# Mutating an antibody Fv against a Streptomyces tRNA adenosine deaminase

The target is tRNA adenosine deaminase from an unclassified Streptomyces, possibly just one domain of it.

Target sequence: MYFAALLTLTEDGWVASDTELDDVETLADLTDLARDASPDADTVLVFIEQEDAWFGIVRVEGEDDPRIYVSDGAAAARSSYGEILTRELLGDDPSDAPDLDALDLDGTEDGEPDDETEEDTETGAVPAAPLGDRRILDDLGLAEKELLDLDTDVLSEIAEALGAAEVLEAVR

Starting Fv, with each chain numbered sequentially: VH: QVQLQESGPGLVAPSQSLSITCTVSGFRLTYFEVNWVRQPPGKGLEWLGMIDATGSTYYNSALKSRLSISKDNSKSQVFLKMNSLHTDDTARYYCARNLNFAADYWGQGTTLTVSS VL: DIVLTQSPASLSASVGETVTITCRASGNIDNLVAWYQQKQGKSPQLLVYYANYLADGVPSRFSGSGSGTQYSLKINSLQPDDFGSYYCQHDVSYLATFGGGTKLEIK

Here is the predicted structure of the unmutated complex.
């Protein structure tokens, strides 16, 4: 069960709308969704929550690169929309690091030839911990420690901190 | 695969300046913080400072008058500059990716020797 | 600024023993504590973050605990590969500091 919402900061305060993620396959799709909601470079927060598992925030301001926070990387990576965020935060498949062989940062520092890089520990496991921009809401009134401590009723607590609680309740 | 690699001058005279480059791969600097940490020979770790995803910088209060951290997101590089070097600045210098208030990936470090 | 006092500074132990290293903060750090292992001549490696979460690949014989100003790293059933130096770190209010370190030596 996922809940998704857009929160747009306007001159008159926050405006909320629910949204559908059915056609979202990439971060670029989420970013476009947010920019369509506020073409004038307002701050738009895309909030995604899976009950009892994880939440994510994508913050879009104009044409800037999006900022991303995920409350639990491992939980998010096992879900369809969470994987979109965790894939972006953690980067591409490590097998596509073509020119770093010249620097040889992995176990071959002293020229060790063993190529032990095939060790089975390179799973790329996503940590069961927050990922991304821990200051994503700091300037909006939710300090990073408060964000990291969110546990239950997360969207309501965020909305209260931002001054958007009534607006969010109207769309739920 | 996340990797960080430090590159620096190795040997520098006192009173000169240090410039070290951290080249990263496997993650984007627009999403992660990078710390700078040093370790004098036979001693513990000392945090120098960090640059966050938005480009804001924070410094060890004892050293901040001599430190400057910057980055180039498009080149995947973070830069450390330190002025007015002293022999006590002799150390191994590391860059490290910060995740959840912890440095989860570290470079191999580069050794700086400050000697006349 | 918050100061971390790490103890003991040095510890000798045998394979199979259980050891505990402590880290005391001069102010509340709200579980924003990490523990690192550093073997001789190597870079530090993350063991524990957010006080009690194990980093990927870290054996379950390592555990972190604590709250407020008092934190500990426990290593059960020491293995030969566990000898080296251990550091705690906090990262509160955008400023980080390390504890002074604990050198764990084979007895």
């Amino acid at each position: 069960m996922y809940f998704a919402a857009l929160l747009t900061l306007t001159e008159d305060g926050w405006v909320a709308s629910d949204t559908e993620l059915d056609d979202v396959e990439t971060l670029a799709d989420l970013t476009d969704l947010a920019r369509d909601a506020s073409p004038d470079a307002d701050t738009v927060l895309v909030f995604i929550e899976q009950e009892d598992a994880w939440f994510g925030i994508v913050r879009v301001e104009g044409e800037d690169d999006p900022r991303i926070y995920v409350s639990d990387g491992a939980a998010a990576a096992r879900s369809s929309y969470g994987e979109i965020l965790t894939r972006e935060l953690l980067g591409d498949d490590p097998s596509d690091a073509p020119d770093l062989d010249a620097l040889d940062l992995d176990g071959t520092e002293d020229g060790e030839p063993d190529d032990e890089t095939e060790e089975d520990t390179e799973t790329g496991a996503v940590p069961a911990a927050p990922l991304g921009d821990r200051r994503i809401l700091d300037d909006l009134g939710l300090a990073e420690k408060e964000l990291l401590d969110l546990d239950t009723d997360v969207l309501s607590e965020i909305a209260e901190a931002l001054g958007a609680a009534e607006v969010l309740e109207a769309v739920r | 695969q996340v990797q960080l690699q430090e590159s620096g001058p190795g040997l520098v005279a006192p009173s000169q300046s240090l410039s070290i480059t951290c080249t990263v791969s496997g993650f984007r600097l627009t999403y992660f913080e990078v710390n700078w940490v040093r370790q004098p020979p036979g001693k513990g770790l000392e945090w120098l400072g960090m640059i966050d995803a938005t480009g804001s910088t924070y410094y060890n209060s004892a050293l901040k008058s001599r430190l400057s951290i910057s980055k180039d997101n498009s080149k995947s590089q973070v830069f450390l500059k330190m002025n007015s070097l002293h022999t006590d600045d002799t150390a191994r210098y590391y860059c490290a990716r910060n995740l959840n208030f912890a440095a989860d990936y570290w470079g191999q470090g580069t050794t700086l020797t400050v000697s006349s | 600024d918050i100061v971390l006092t790490q103890s003991p500074a040095s510890l000798s132990a045998s394979v199979g023993e259980t050891v505990t290293i402590t880290c005391r903060a001069s102010g509340n750090i709200d579980n924003l504590v990490a523990w690192y292992q550093q073997k001789q001549g190597k870079s530090p490696q993350l063991l524990v973050y957010y006080a009690n979460y194990l980093a990927d690949g870290v054996p379950s014989r390592f555990s972190g605990s604590g709250s407020g100003t008092q934190y500990s790293l426990k290593i059960n059933s020491l293995q030969p590969d566990d000898f080296g130096s251990y550091y705690c770190q906090h990262d509160v209010s955008y400023l980080a500091t390390f504890g002074g370190g604990t050198k764990l030596e084979i007895k």

All structures and binding effects described here come from computer prediction, and none has been measured.

## 1. Heavy T30D/F32I and light S93D

Heavy T30D/F32I with light S93D is a poorer predicted binder than the starting design, our initial reference. In CDR-H1 of the reference, T30 grazes target D65 and F32 rests against L89 on a target helix. Light S93, in CDR-L3, has no stable partner.

The mutant cannot be placed reliably on the target, so its contacts are unknown. An aspartate at heavy 30 could repel target D65, and isoleucine may fit the leucine less well than a ring does, but the three mutations cannot be judged separately. None is kept.

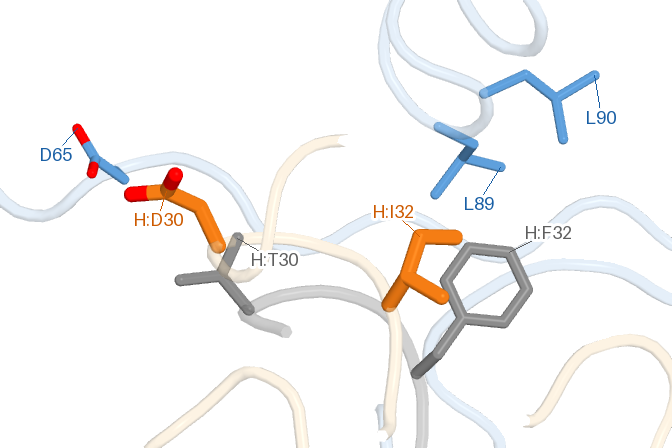
Heavy T30D/F32I near target D65, L89 and L90, with old side chains in gray, new ones in orange and target residues in blue. The close-ups each come from a single predicted structure, whose polar contacts are dashed; the text goes by what most predictions agree on, which may be fewer bonds.

## 2. Heavy F101V

With heavy F101V, predicted binding is about the same. The CDR-H3 phenylalanine lies against target R134, E144 and L148. The smaller valine only brushes R134 and E144, and the Fv settles a little differently. That this costs so little suggests the ring is dispensable here, at least when another hydrophobic group replaces it. The reference keeps F101.

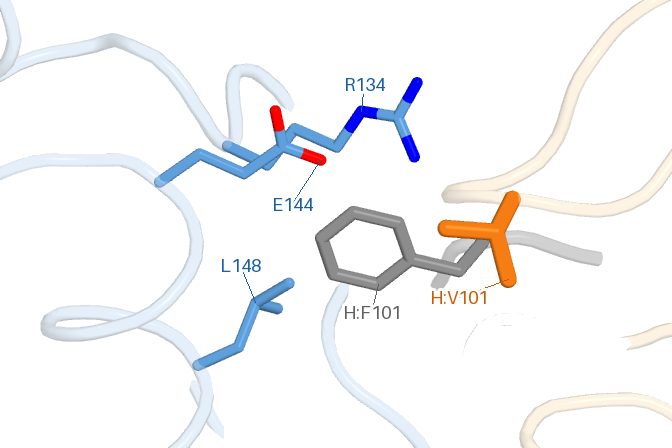
Heavy F101V beside target R134, E144 and L148.

## 3. Heavy F32L/N98R

The heavy F32L/N98R mutant is a poorer predicted binder and is set aside. In the reference, F32 touches target L89, while N98 in CDR-H3 skims target R134. No dependable complex emerges for the mutant. Leucine preserves the hydrophobic character of heavy 32, but arginine at heavy 98 brings bulk and positive charge near a target arginine. Repulsion is plausible, though either mutation could be responsible.

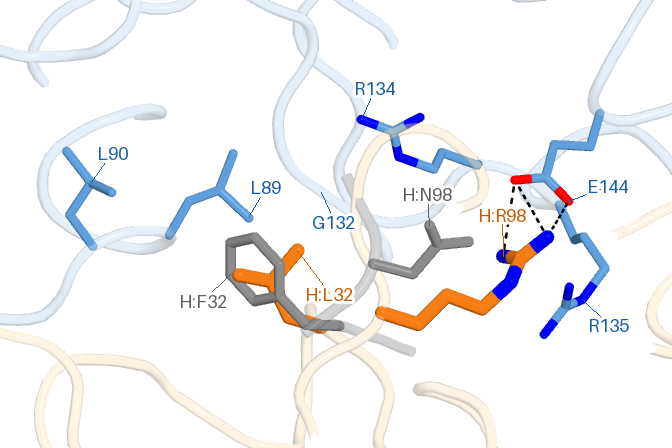
Heavy F32L/N98R with target L89, L90, G132, R134, R135 and E144.

## 4. Light L32N/Y50R/Y94K

Light L32N/Y50R/Y94K gives a poorer predicted binder, leaving the reference as it is. L32 in CDR-L1 has only a glancing contact with target L148, but both tyrosines are engaged. Y50 in CDR-L2 hydrogen-bonds to target D149, and Y94 in CDR-L3 leans on target R135 while hydrogen-bonding to D138.

The mutant's placement is uncertain. Basic residues might seem good partners for those aspartates, but they lack tyrosine's flat ring, and lysine at light 94 would also sit near the positive target R135.

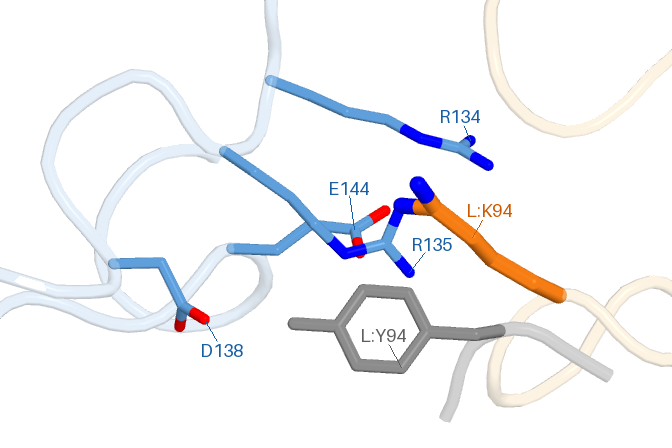
Light Y94K among target R134, R135, D138 and E144.

## 5. Heavy S56D

Heavy S56D is neither a better nor a poorer predicted binder. This CDR-H2 position makes no lasting contact as serine or aspartate, so the added charge presumably faces solvent. The Fv moves somewhat and heavy F101 loses touch with target E144, at no apparent cost. The mutation is not retained.

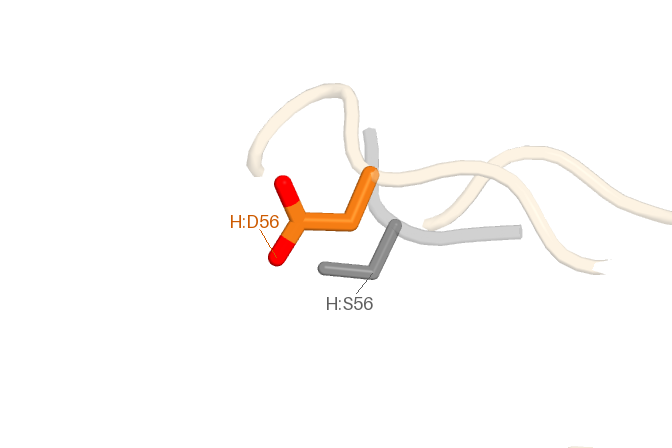
Heavy S56D, with no target residue near enough to draw.

## 6. Light I29V

Light I29V also leaves predicted binding essentially unchanged. It trims a methyl group from a CDR-L1 residue that stays clear of the target in both forms. A change in docking brings heavy Y58 against target R135 and light D56 against target G124, but extra contacts need not mean a better design. The reference stands.

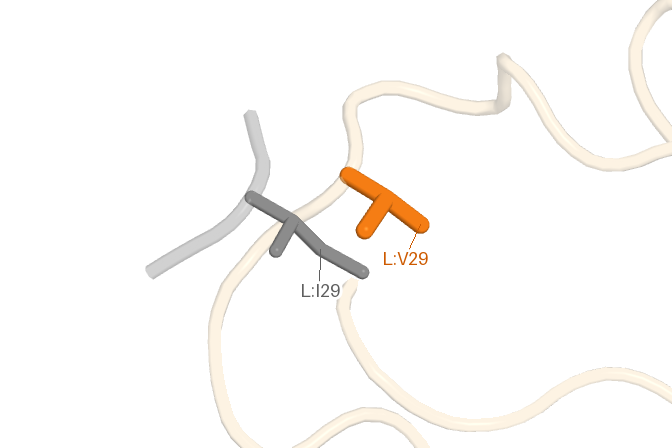
Light I29V, with no target residue close enough to be shown.

## 7. Heavy E33W and light Y94N

Pairing heavy E33W with light Y94N produces a poorer predicted binder, which is dropped. E33 in CDR-H1 forms salt bridges with R134 and R135, neighbours on a target loop, and light Y94 contacts target R135 and D138.

The mutant has no trustworthy binding geometry. Tryptophan cannot supply glutamate's negative charge, and asparagine offers much less surface than tyrosine. Both mutations probably weaken the hold on the same arginine-bearing loop.

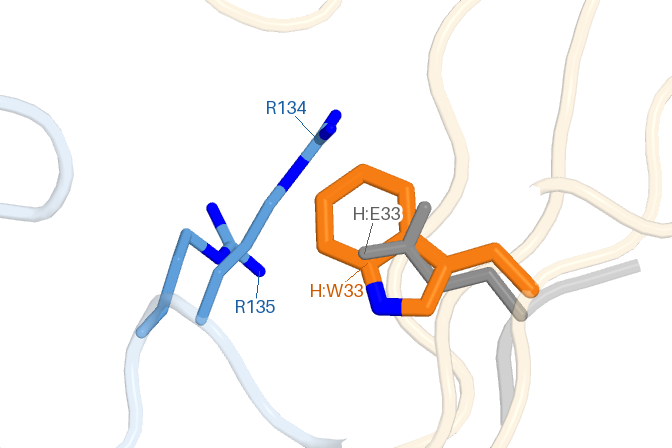
Heavy E33W next to target R134 and R135.

## 8. Heavy E33Y and light Y94R

Heavy E33Y plus light Y94R is a far poorer predicted binder and is discarded. Again the mutations remove the heavy E33 salt bridges and the light Y94 ring, and again the complex cannot be modelled with confidence. This time a positive charge is also added near target R135. Losing an acid while gaining a base beside the target's arginines could explain the size of the drop.

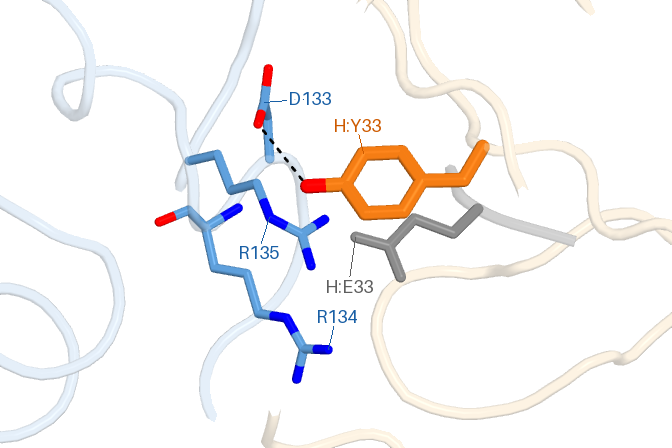
Heavy E33Y alongside target D133, R134 and R135.

## 9. Heavy E33D and light Y50K

The combination of heavy E33D and light Y50K is a far poorer predicted binder, so the reference is unchanged. Aspartate keeps the charge that heavy E33 presents to target R134 and R135, but is a methylene shorter. Lysine replaces the light-chain tyrosine that bonds to target D149.

Without a reliable complex, we cannot see which interaction gives way. Reach may matter as much as charge at heavy 33, or the loss may come from light 50, where arginine was also part of a poorer mutant.

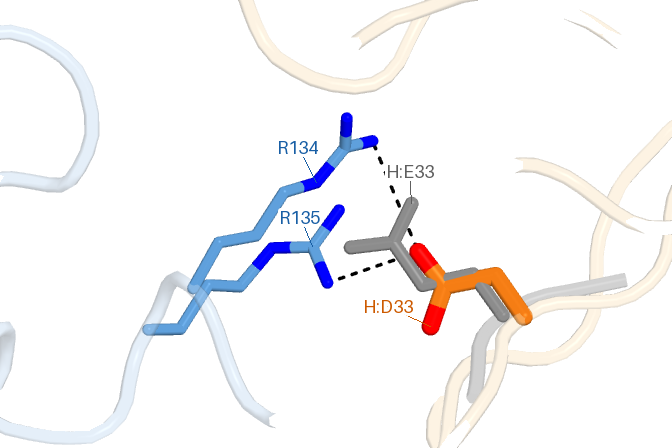
Heavy E33D with target R134 and R135.

## 10. Heavy R28K/F101Q and light S93Q

Heavy R28K/F101Q with light S93Q comes out as a poorer predicted binder and is not adopted. R28 in CDR-H1 makes salt bridges with target D65 and E88, heavy F101 supplies nonpolar contact, and light S93 is unengaged.

Where the mutant would sit is unclear. Lysine retains the charge but lacks the broad guanidinium group that helps arginine span carboxylates. Since valine was tolerated at heavy 101, any harm from glutamine there would more likely reflect its polarity than the missing ring.

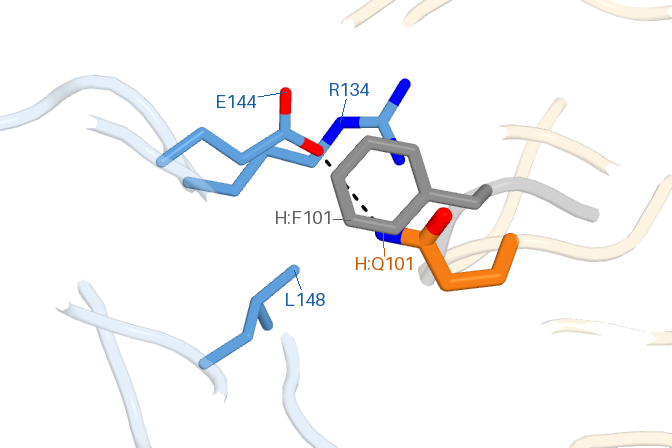
Heavy F101Q near target R134, E144 and L148.

## 11. Heavy T54Y

For heavy T54Y, the result is a comparable predicted binder. The CDR-H2 threonine only just reaches target R67 and D133, whereas tyrosine lies firmly against both. As the Fv readjusts, heavy L99 meets target L90, heavy F101 trades target E144 for P130, and the light S93 backbone hydrogen-bonds to E144. These additions bring no net benefit, for reasons the contacts do not reveal, and T54 stays.

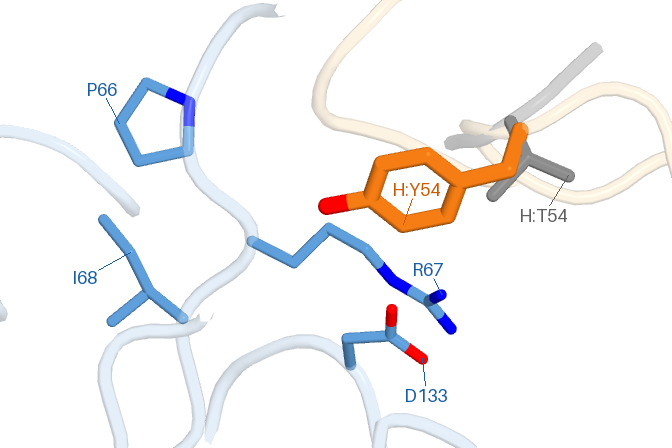
Heavy T54Y with target P66, R67, I68 and D133.

## 12. Heavy D52E/R97Y

Heavy D52E/R97Y is a far better predicted binder and becomes the reference. In CDR-H2, the longer glutamate preserves the salt bridge that D52 made with target R135. At the base of CDR-H3, R97 marginally contacted target L90, and its tyrosine replacement has no consistent partner.

The visible gains lie elsewhere. The Fv repositions, and heavy F101 leaves target E144, contacts Y69 and P130, and hydrogen-bonds through its backbone to R134. Removing a positive charge or reshaping the base of CDR-H3 may let that loop seat better, although the two mutations are not tested apart.

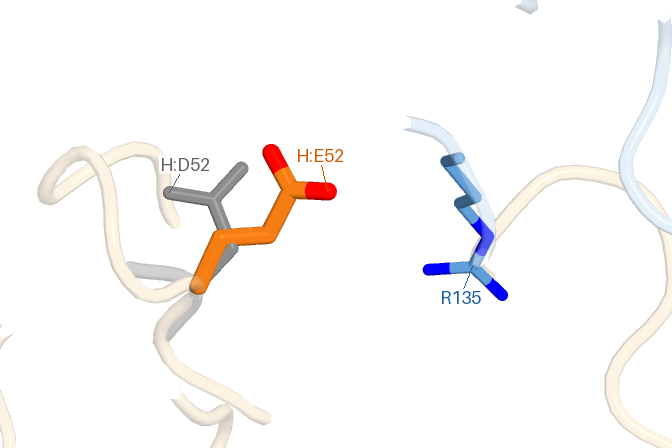
Heavy D52E beside target R135, with the old binder laid onto the new pose.

## 13. Heavy F32D and light L32I/N52S

Against the new reference, heavy F32D with light L32I/N52S is about as good a predicted binder. Heavy F32 was touching target L89 and G132, and aspartate gives up both. Light 32 contacts target E144 as either leucine or isoleucine, while light 52 in CDR-L2 remains out of contact.

In the rearranged complex, heavy R28 and Y31 lose their hold on target E88. Meanwhile heavy L29, A53 and L99 pick up target I68, R67 and L89, respectively, which may compensate. The heavy F32 ring therefore seems not to be essential in this background. These mutations are not carried forward.

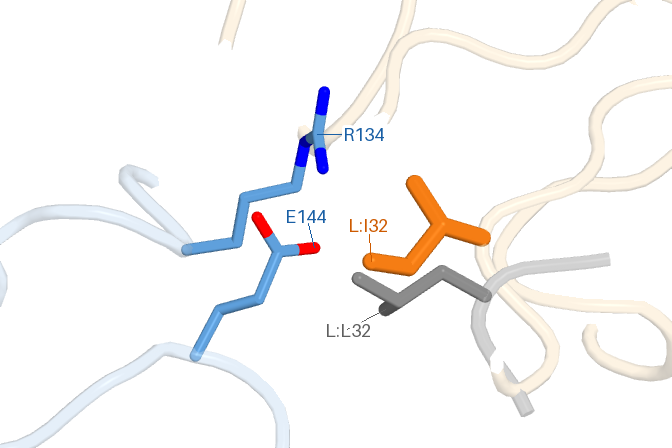
Light L32I near target R134 and E144.

## 14. Heavy N100S

Heavy N100S yields a better predicted binder and takes over as the reference. In the preceding reference, this CDR-H3 asparagine only skirts target P127, A129, P130 and L131. Serine hydrogen-bonds to target R134 through both its side chain and its backbone, perhaps because a smaller residue can approach more closely.

The docking changes too. Heavy F27 and R28 form backbone-to-backbone hydrogen bonds with target L90 and L89, respectively, and R28 settles against E88. Heavy L99 releases target L131, and heavy F101 loses its contact with target Y69 and its backbone bond to R134. Here the gain belongs to a single mutation, though its effects spread across the interface.

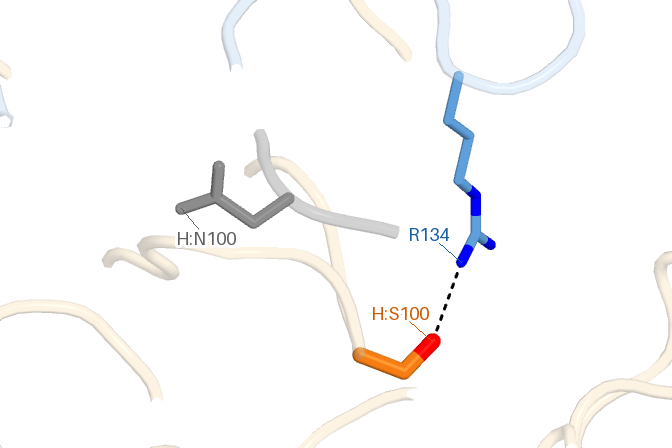
Heavy N100S and target R134, with the old binder superimposed on the new pose.

## 15. Heavy F27D/S100R

Heavy F27D/S100R makes a far poorer predicted binder and is rejected. In the reference, F27 in CDR-H1 lies against target L90 and bonds to its backbone, while S100 bonds to target R134. The mutant finds no convincing placement. Aspartate would put a charge against a leucine, and arginine would crowd a like-charged target residue where the small serine fitted. Either could account for the loss.

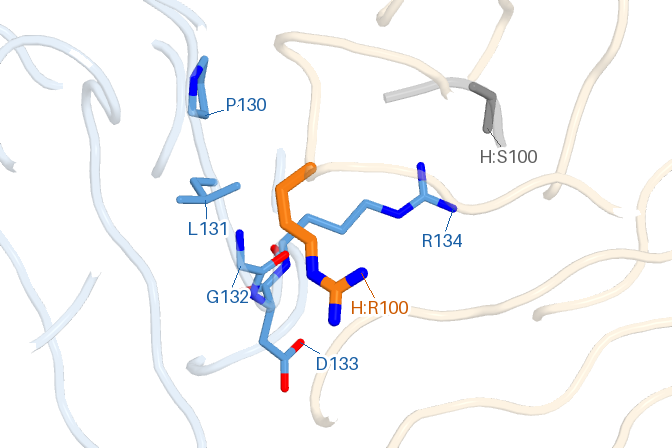
Heavy S100R with target P130, L131, G132, D133 and R134, the mutant laid onto the earlier design's pose.

## 16. Heavy T30I/E52D/A53V

Heavy T30I/E52D/A53V is a better predicted binder and is kept. Isoleucine maintains the contact of T30 with target D65. In CDR-H2, valine reaches R67 on a target strand, which alanine did not. E52 had by now retained only a faint contact with target R135, and the restored aspartate has no regular partner.

Heavy F27 loses its backbone bond to target L90, and heavy R28 lies less closely against target E88. Added nonpolar surface at heavy 30 and 53 may outweigh these losses, but no mutation can be credited alone. The reversion also shows that glutamate at heavy 52 is not required in this background.

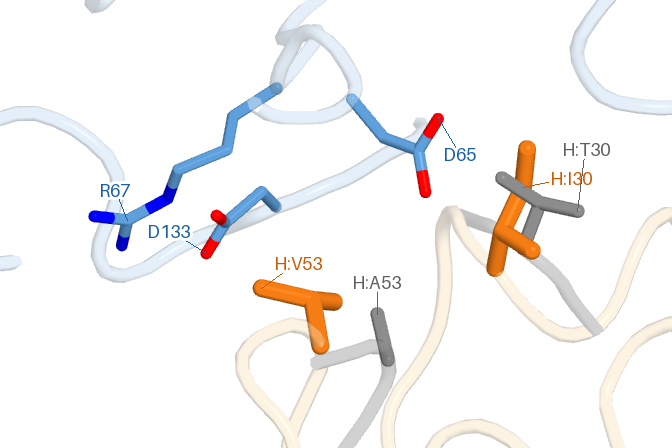
Heavy T30I/A53V with target D65, R67 and D133.

## The resulting design

The best design overall is mutant 16, which differs from the start by heavy T30I/A53V/R97Y/N100S. It is a far better predicted binder than the starting Fv, and its interface is modelled with confidence.

Final sequence: VH: QVQLQESGPGLVAPSQSLSITCTVSGFRLIYFEVNWVRQPPGKGLEWLGMIDVTGSTYYNSALKSRLSISKDNSKSQVFLKMNSLHTDDTARYYCAYNLSFAADYWGQGTTLTVSS VL: DIVLTQSPASLSASVGETVTITCRASGNIDNLVAWYQQKQGKSPQLLVYYANYLADGVPSRFSGSGSGTQYSLKINSLQPDDFGSYYCQHDVSYLATFGGGTKLEIK

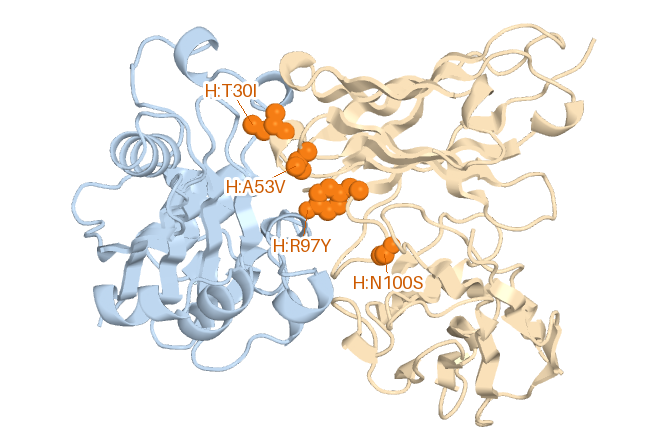
The whole final complex, with the target in pale blue, the binder in pale orange and side chains that differ from the start as orange spheres.

## What the predictions favor against this target

The predictions favor acidic partners for target R134 and R135, supplied by heavy E33 and light D91. Light Y94 adds a ring against target R135 and a hydrogen bond to D138. CDR-H3 follows the same target loop, with heavy L99 bonding to R134 through its backbone and heavy F101, A102 and A103 covering P130 or P127. Serine is preferred to asparagine at heavy 100, although its own bonds to R134 are not evident in the final complex.

Around target E88 and L89, the favored arrangement is a salt bridge from heavy R28 and aromatic contact from heavy Y31 and F32, with Y31 also hydrogen-bonding to E88. Branched hydrophobic residues at heavy 30 and 53 suit the neighbouring target D65 and R67. Light Y49, Y50 and Y53 cover the target helix bearing K145, L148 and D149. The neutral tyrosine at heavy 97 is worth keeping, though any benefit appears indirect.

The predictions argue against placing positive charge near target R134 and R135, or replacing heavy E33, light Y50 or light Y94. These warnings all come from combined mutations, so the role of each position remains an inference. Changes away from the target, and extra contact for its own sake, offer little expected gain.